The problem was a surface of mixed character: helices that set acids and bases side by side, with greasy patches between them. A binder here had to pair charge with opposite charge while still burying something hydrophobic. The target was a DUF4325 domain-containing protein from Neisseriales, and the binder was a nanobody.

The target sequence: MVTISVASKVKEAYTYENGRTVFNAINNEFEKGNDVELSFDGFTVIPSSFANGCFVVLLEKYGFDRIKQNLKIIHSTKQINQMIKSRLEFENVRINQM

The starting nanobody: QVQLVESGGGLVQAGGSLRLSCAASGFTYRNGVFWWYRQAPGKEREWVAAIDINDGDTWYADSVKGRFTISRDNAKNTVYLQMNSLKPEDTAVYYCNVRAFDDDGGVDYYWGQGTQVTVSA

In silico complex, binder last:
Amino acid sequence: MVTISVASKVKEAYTYENGRTVFNAINNEFEKGNDVELSFDGFTVIPSSFANGCFVVLLEKYGFDRIKQNLKIIHSTKQINQMIKSRLEFENVRINQM
Amino acid sequence: QVQLVESGGGLVQAGGSLRLSCAASGFTYRNGVFWWYRQAPGKEREWVAAIDINDGDTWYADSVKGRFTISRDNAKNTVYLQMNSLKPEDTAVYYCNVRAFDDDGGVDYYWGQGTQVTVSA
Repeated sequence: MVTISVASKVKEAYTYENGRTVFNAINNEFEKGNDVELSFDGFTVIPSSFANGCFVVLLEKYGFDRIKQNLKIIHSTKQINQMIKSRLEFENVRINQM
Repeated sequence: QVQLVESGGGLVQAGGSLRLSCAASGFTYRNGVFWWYRQAPGKEREWVAAIDINDGDTWYADSVKGRFTISRDNAKNTVYLQMNSLKPEDTAVYYCNVRAFDDDGGVDYYWGQGTQVTVSA
């Protein structure tokens, strides 16, 4: 289990590009066979553009079950958790209906 | 408005190569991921390769790693799939797909019509 701090990778968790940076850190550990704890310490909200670059791309690559098993969100807020959950659930339905 | 058109499919003997193209017309998004999917008769559609247009990162399904290469020509707005060391198990209709991310956080999906690849023993 590897802990990744969002704040250690980006100054802001706002843009698609910020999301891609965090995605790459998570993906690098997943390819090594490591589970990831992702810490949002220092952040209170994320917009959908960040979630798109980080989590929606991860979802399509690995699938929902693997994300649930191998990625844990820590030091988070209710708003951040809801954004991640709703984005993953909504896009998972769209991916499976395609 | 966005259209994806695949080409380059055909009949090839095992061990051979093909190069697929996906021409994207009307595509103006800054962010997106292009995917190649394939679907063999009686099987579910599966992705085999992807490229992020923002940072150029690529990834592959285990079944094609080392044999397939995805690339993109930004000037032509075209994505390619180079398929080497083809096996009969690679026989499928290959589809280009893009997951496009607009600046306000929306997600749009576009599919091509597909191109048939047949690999004979």

Binder residues are numbered sequentially along the chain, not by an antibody scheme.

On the target, the acids were E60 and E91, the bases R20, K61, R87 and R94, and the greasy surface included Y16, V56 and V57. The starting binder reached them mainly through its second and third CDR loops, with help from the first loop and the framework. Nothing here was tested at the bench: the structures and the effects on binding are all a model's predictions. Each candidate was compared with the baseline, meaning the best design so far.

## Candidate 1: Y to R at position 109

Y109 sat late in CDR3, where it hydrogen-bonded to target E91 and lay against R94. The mutation was predicted to be advantageous, so R109 entered the baseline. The arginine formed a salt bridge with E60, hydrogen-bonded to the backbone of R94 and I95, and rested on I95. The likely gain was a positive charge placed beside an acid.

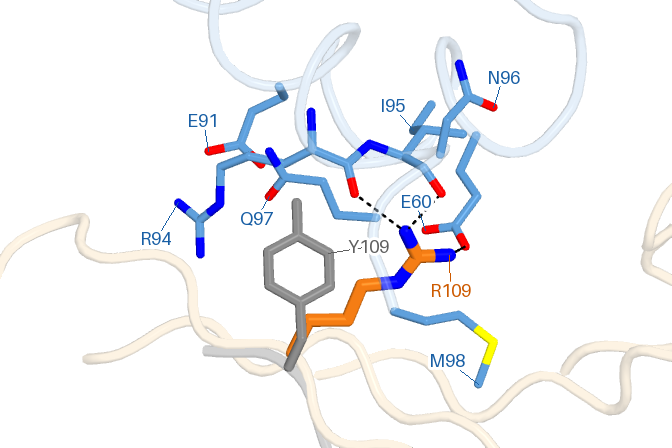
Y109R, with the old side chain in gray, the new one in orange and target residues including E60, E91, R94 and I95 in blue. Only one of the repeated predictions is pictured each time, with dashes for its possible hydrogen bonds; the text counts only contacts that most of the models share.

## Candidate 2: D to S at position 52

D52, in CDR2, hydrogen-bonded to target Y16 and made a salt bridge with R20. Replacing it with serine left predicted binding about unchanged, and the baseline kept D52. S52 made only slight contact with R20, and nearby W35 and N54 each lost a hydrogen bond. The contacts alone would have suggested a cost. One possible reason for the tolerance is that D55 and D57 also offered negative charge to R20.

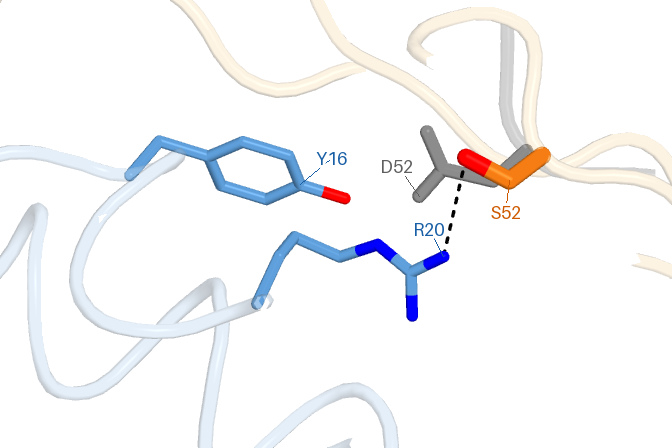
D52S, drawn with target residues Y16 and R20.

## Candidate 3: D to E at position 55

D55, also in CDR2, formed a salt bridge with target R20. Glutamate keeps the charge and adds length. This mutation was expected to hurt binding, and it was not carried forward. E55 held no steady contact with the target, and neighboring N54 lost its packing against Y16 and E17. The same charge on a longer side chain apparently did not fit here as well.

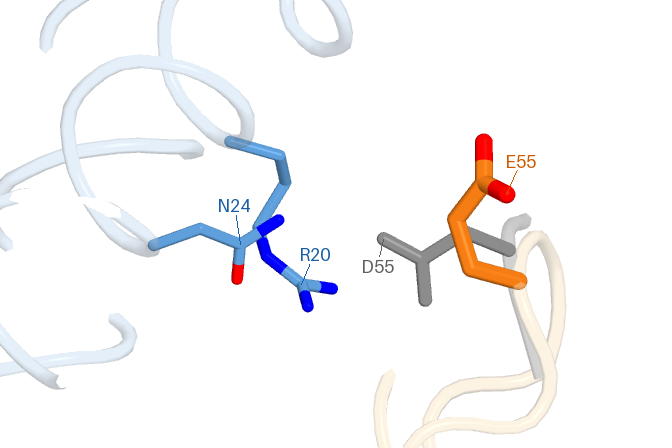
D55E, drawn with target residues R20 and N24.

## Candidate 4: G to S at position 105

G105, in CDR3, had no side chain to offer, but its backbone hydrogen-bonded to target N52. With serine there, predicted binding was greatly reduced, and the glycine stayed. S105 only grazed S48 and R87, the backbone bond to N52 was gone, and R99 no longer packed on V56. Even a small side chain may have kept the loop from sitting as close.

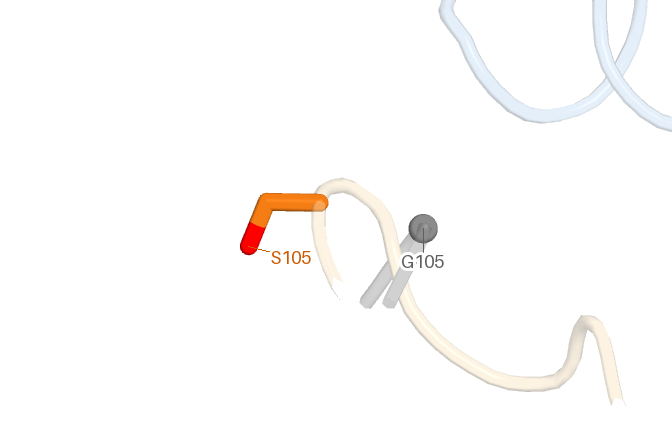
G105S, with the old binder laid onto the new pose; no target residue is close enough to be drawn.

## Candidate 5: F to L at position 101

F101 was the greasy tip of CDR3, set among target residues Y16, N52, V56 and V57. Leucine is also hydrophobic, but smaller and without a ring. The change was predicted to be severely damaging, and F101 remained in the baseline. The model gave no trustworthy placement for this candidate, so there were no new contacts to interpret. Losing the aromatic ring is the simplest suspect.

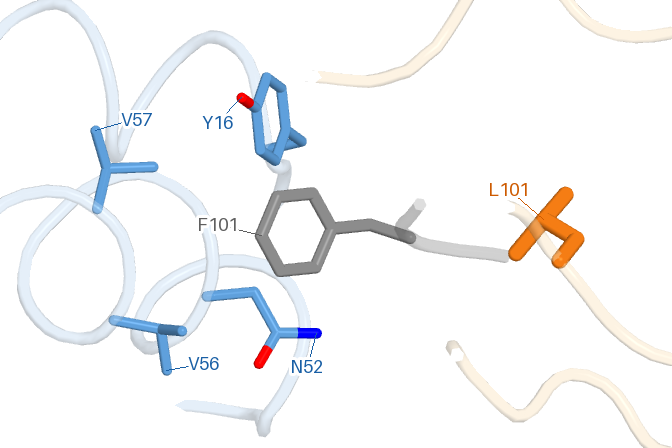
F101L, laid onto the earlier design's pose, with target residues Y16, N52, V56 and V57.

## Candidate 6: N to S at 54, D to N at 55, V to I at 107

Three mutations arrived together. N54 touched target Y16 and E17, with a hydrogen bond to E17. D55 held its salt bridge with R20. V107, in CDR3, packed on E91 while its backbone hydrogen-bonded to R94. The trio was predicted to bind better, and all three changes joined the baseline.

S54 kept its contact with Y16, while N55 hardly met R20. I107 reached across N52, V56, R87 and E91, and unchanged D57 gained a hydrogen bond to N24. The larger greasy side chain at 107 may have filled space better, but nothing here separates its effect from the other two.

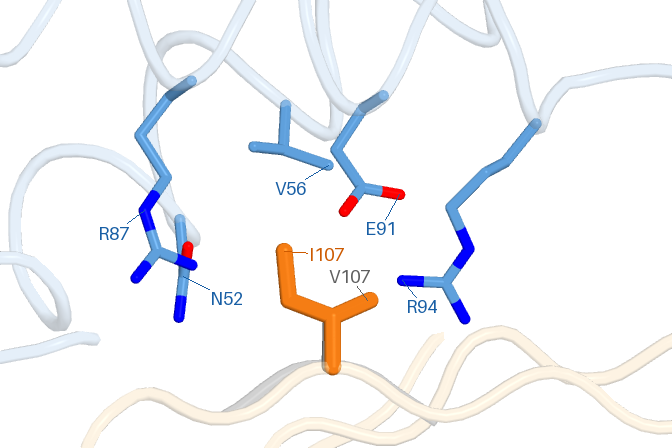
V107I, drawn with target residues N52, V56, R87, E91 and R94.

## Candidate 7: R to T at position 99

R99, near the start of CDR3, formed salt bridges with target E60 and E91 and packed on V56. Threonine is shorter and uncharged. Despite the lost charge, the mutation was expected to help, and T99 became part of the baseline. It hydrogen-bonded to E60 and packed against it. R109 also paired with acids in this area, so a second arginine may have been dispensable. Several neighboring contacts disappeared too, so the contact picture does not fully explain the gain.

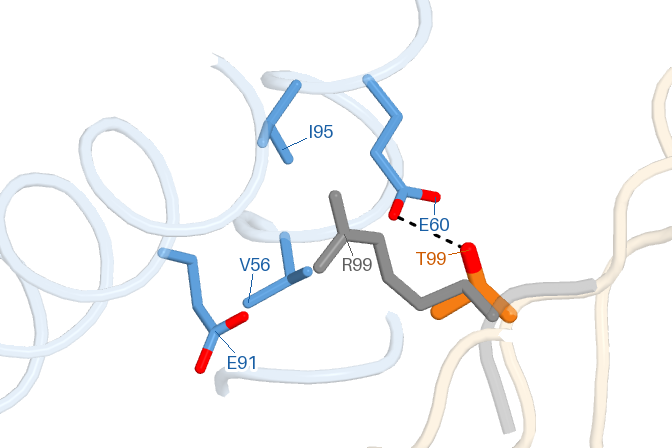
R99T, drawn with target residues V56, E60, E91 and I95.

## Candidate 8: W to K at 35, G to D at 105, R to E at 109

W35, in CDR1, packed on target E60 and K61. G105 made backbone hydrogen bonds to N52 and R87. R109 now made salt bridges with both E60 and E91 and rested on I95, though it also lay close to the like-charged R94. Changing all three was predicted to be strongly damaging, and the baseline was retained.

No reliable pose came back. Putting glutamate at 109 would set a negative charge near two target acids, a plausible contributor, but the three effects cannot be divided.

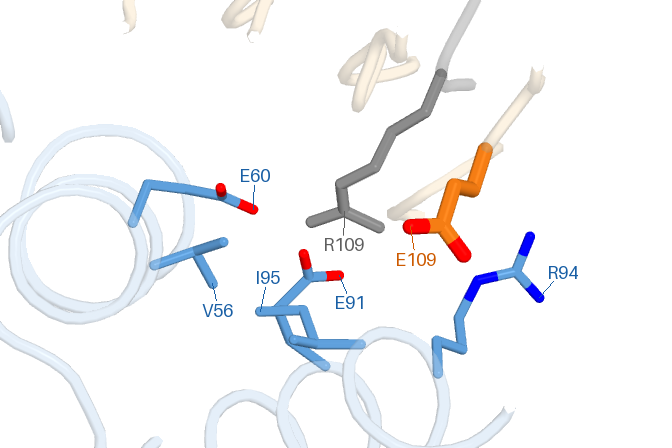
R109E, drawn with target residues V56, E60, E91, R94 and I95.

## Candidate 9: N to L at 31, D to K at 52, N to Y at 55

N31, in CDR1, packed on target Y16. D52 hydrogen-bonded to Y16 and paired with R20, while N55 made only light contact with R20. With all three replaced, predicted binding fell sharply, so none was adopted. Again the model offered no dependable pose. Lysine at 52 would bring a positive charge toward R20, which could well have contributed, though the larger side chains at 31 and 55 changed at the same time.

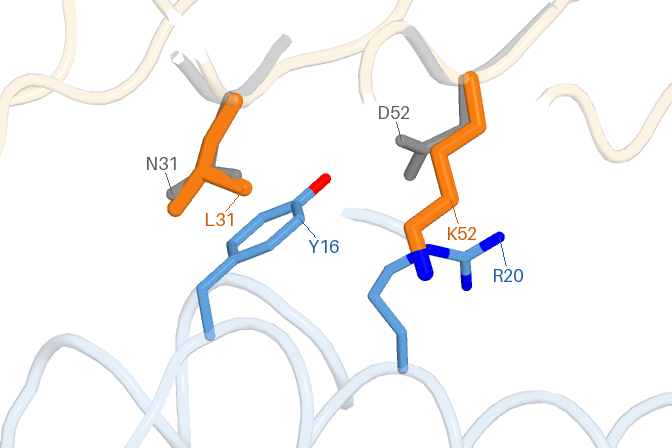
D52K and N31L, laid onto the earlier design's pose, with target residues Y16 and R20.

## Candidate 10: R to S at position 109

This time R109, with its salt bridges to target E60 and E91, was changed alone. Serine is short and neutral. The candidate was predicted to bind far worse, and the arginine stayed. S109 hydrogen-bonded to R94, and W35 picked up a hydrogen bond to E60, but I107 lost its backbone bond to R94. The new bonds evidently did not make up for the missing charge and reach.

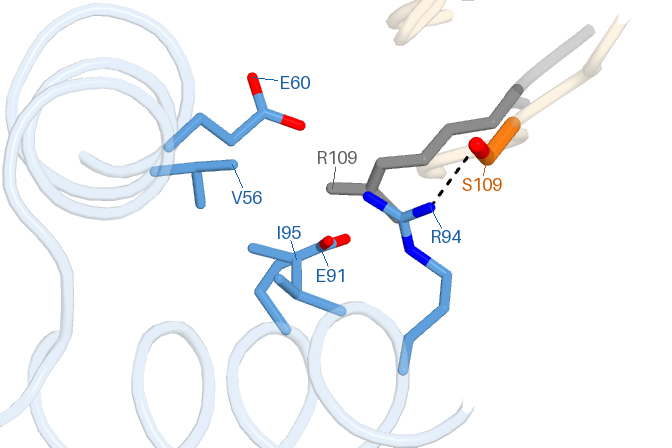
R109S, drawn with target residues V56, E60, E91, R94 and I95.

## Candidate 11: N to E at 55, D to S at 104, I to R at 107

N55 lightly touched target R20, and D104, in CDR3, skimmed S48 and S49. I107 packed on N52, V56 and E91, with a backbone hydrogen bond to R94. The combination was predicted to be very damaging, and the baseline did not change.

E55 packed on R20 but lay near the like-charged E17, while S104 scarcely met S48. R107 formed a salt bridge with E91, yet sat close to positively charged R87 and gave up the contacts with N52 and V56. Swapping a greasy side chain for a charged one there may have been costly, but the trio leaves that unproven.

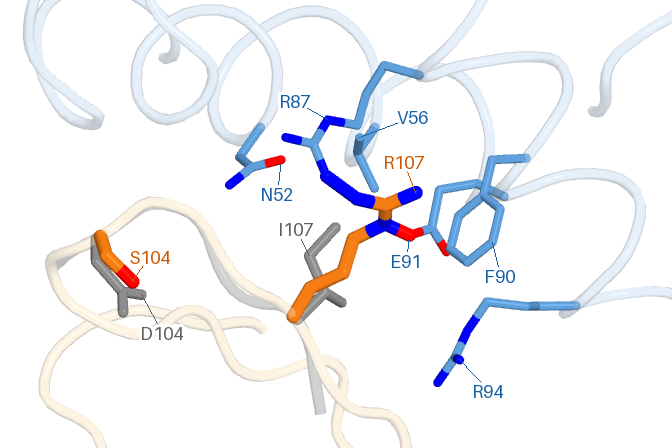
I107R and D104S, drawn with target residues N52, V56, R87, F90, E91 and R94.

## Candidate 12: F to Q at position 101

Back to F101, still seated among target Y16, N52, V56 and V57. Glutamine has reach but is polar and lacks a ring. Binding was expected to suffer badly, and the phenylalanine was kept. Q101 packed on S49 instead, the whole pose shifted, and contacts made by D52, G105 and I107 were lost. A polar side chain was probably a poor match for this greasy spot.

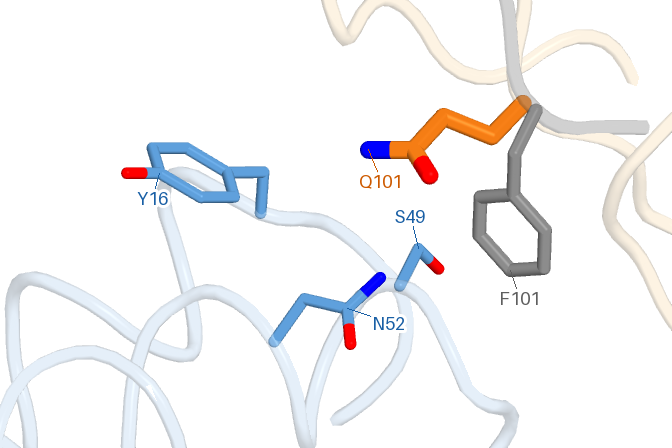
F101Q, with the old binder laid onto the new pose and target residues Y16, S49 and N52.

## Candidate 13: S to T at position 54

S54, in CDR2, packed on target Y16. Threonine adds one methyl group. The mutation was predicted to be tolerated, with no real change in binding, so S54 stayed. T54 kept Y16 and also touched E17. That small extra contact seemed to carry little weight.

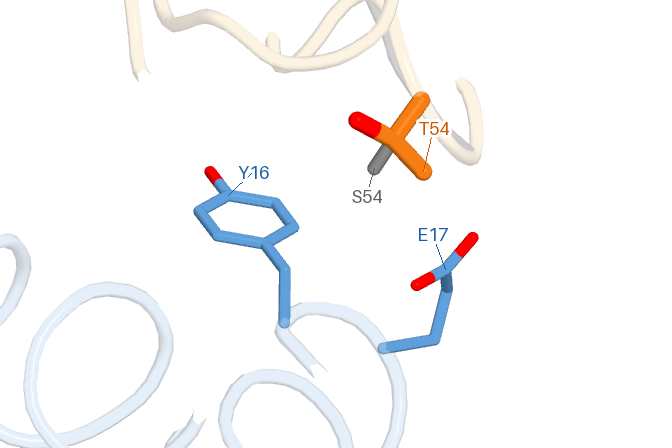
S54T, drawn with target residues Y16 and E17.

## Candidate 14: F to L at position 101

The leucine mutation came up again, now on a baseline that had changed at four other positions since its first appearance. F101 still packed on target Y16, N52, V56 and V57. Once more the prediction was a severe loss, and F101 was retained. No confident arrangement emerged, so the contacts are silent. The need for an aromatic ring had apparently survived the other changes.

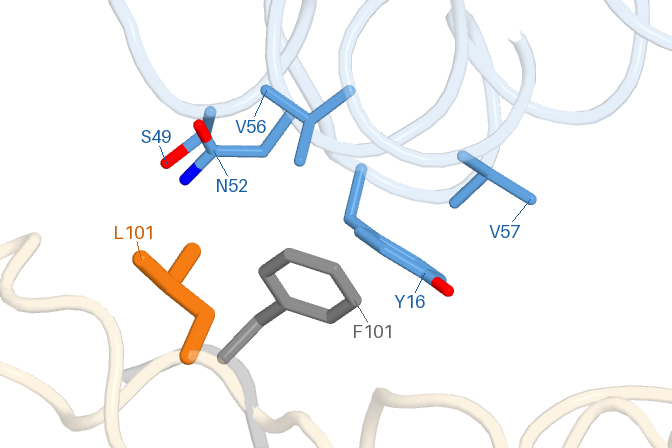
F101L, laid onto the earlier design's pose, with target residues Y16, S49, N52, V56 and V57.

## Candidate 15: N to V at 31, G to I at 32, R to I at 109

N31 packed on target Y16, G32 beside it brushed the same residue, and R109 held E60 and E91. All three became greasy, branched side chains. Predicted binding was drastically reduced, and the baseline stood. There was no credible pose to examine. Isoleucine at 109 cannot pair with the two acids, a likely part of the problem, but the CDR1 changes may have mattered as well.

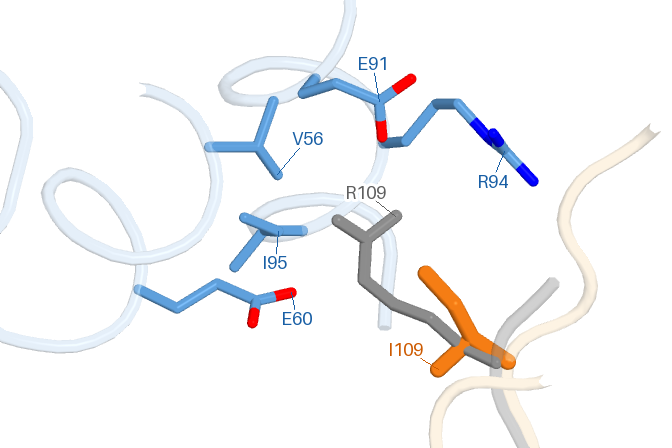
R109I, laid onto the earlier design's pose, with target residues V56, E60, E91, R94 and I95.

## Candidate 16: D to Q at position 102

D102, next to F101 in CDR3, made only fleeting contact with target S49. Glutamine removes its charge. Predicted binding was essentially unchanged, and D102 remained. Q102 had no steady contact with the target, so there was probably little to lose at this position.

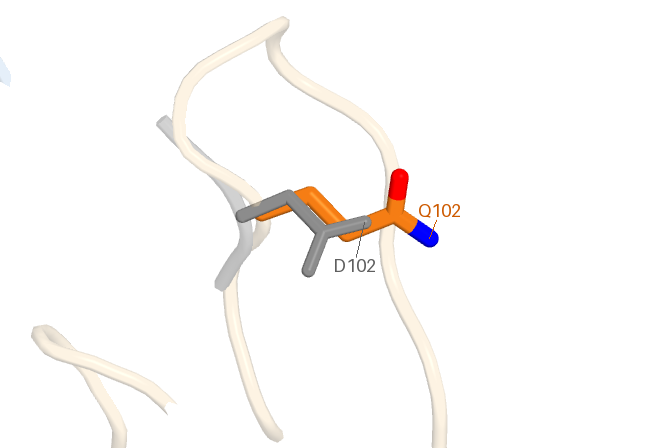
D102Q; no target residue is close enough to be drawn.

## Candidate 17: R to Q at position 109

Glutamine was tried alone where R109 made salt bridges with target E60 and E91. It is long and polar, but neutral. The candidate was predicted to bind far worse and was not taken up. Q109 still hydrogen-bonded to both glutamates, which suggests that hydrogen bonds without the positive charge were not enough.

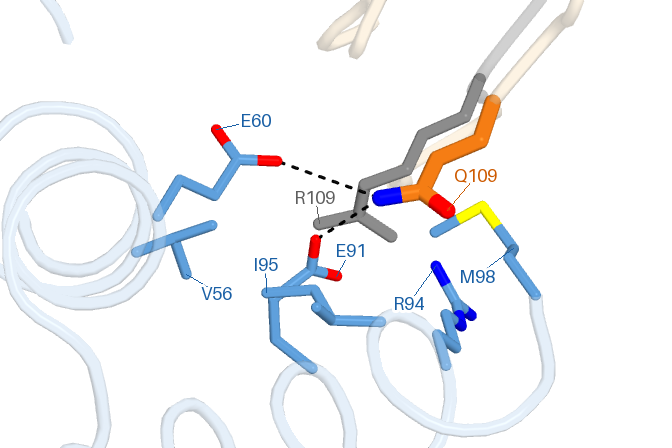
R109Q, drawn with target residues V56, E60, E91, R94, I95 and M98.

## Candidate 18: F to E at position 101

F101 packed on target Y16, N52, V56 and V57, and here it gave way to a negatively charged side chain. The mutation was predicted to be highly damaging, so the baseline kept its phenylalanine. The model settled on no convincing pose. A charge is an unlikely fit for a greasy pocket, which agrees with the leucine and glutamine results.

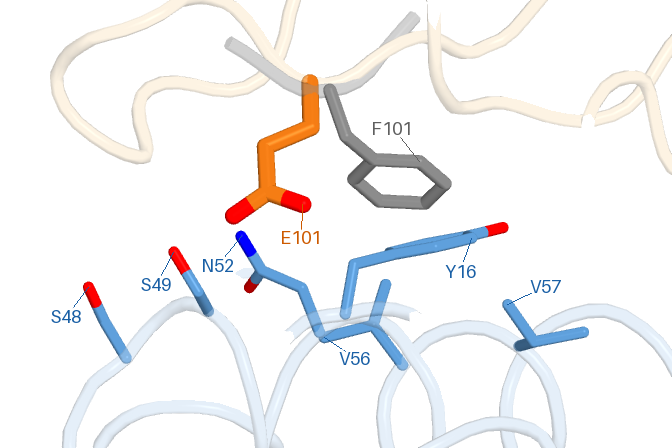
F101E, laid onto the earlier design's pose, with target residues Y16, S48, S49, N52, V56 and V57.

## What this target wants

The best design was therefore the baseline set by candidate 7, carrying Y109R, N54S, D55N, V107I and R99T. It was predicted to bind far better than the start.

The final sequence: QVQLVESGGGLVQAGGSLRLSCAASGFTYRNGVFWWYRQAPGKEREWVAAIDISNGDTWYADSVKGRFTISRDNAKNTVYLQMNSLKPEDTAVYYCNVTAFDDDGGIDRYWGQGTQVTVSA

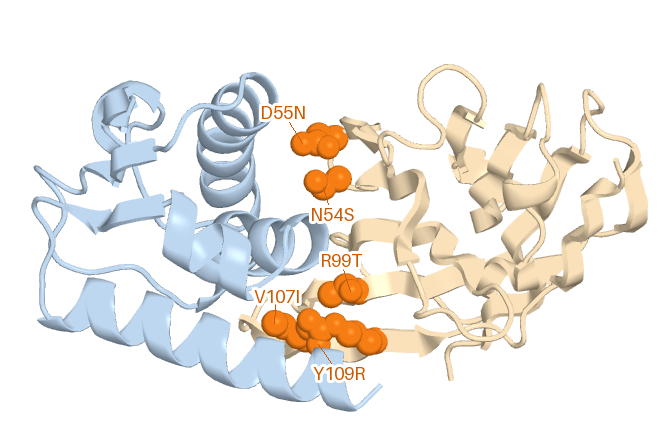
The whole final complex, with the target pale blue, the binder pale orange and the side chains that differ from the start shown as orange spheres.

The predictions favor a binder built around two CDR3 anchors. Position 101 wants phenylalanine against Y16, N52, V56 and V57; leucine, glutamine and glutamate all fared far worse. Position 109 wants arginine facing E60 and E91. Tyrosine was weaker, and neutral serine and glutamine were much weaker. With that arginine in place, threonine served better than a second arginine at 99.

Glycine is favored at 105, where serine alone was very costly. Isoleucine at 107 looks promising, but it was only judged alongside other mutations, as was the arginine that failed there.

CDR2 calls for more caution. Aspartate at 52 faces R20, yet serine was tolerated in an early baseline, and lysine was seen only within a failing trio. At 55, glutamate hurt when tried alone, while asparagine arrived in a successful trio. Positions 54 and 102 accepted their single conservative changes in the later baselines.

What to avoid, then, is a polar or shrunken tip at 101, a neutral side chain at 109, or added bulk at 105. V33, W47, D57, W59 and W111 also touch the target in the final model, but they were never varied, so their importance remains open.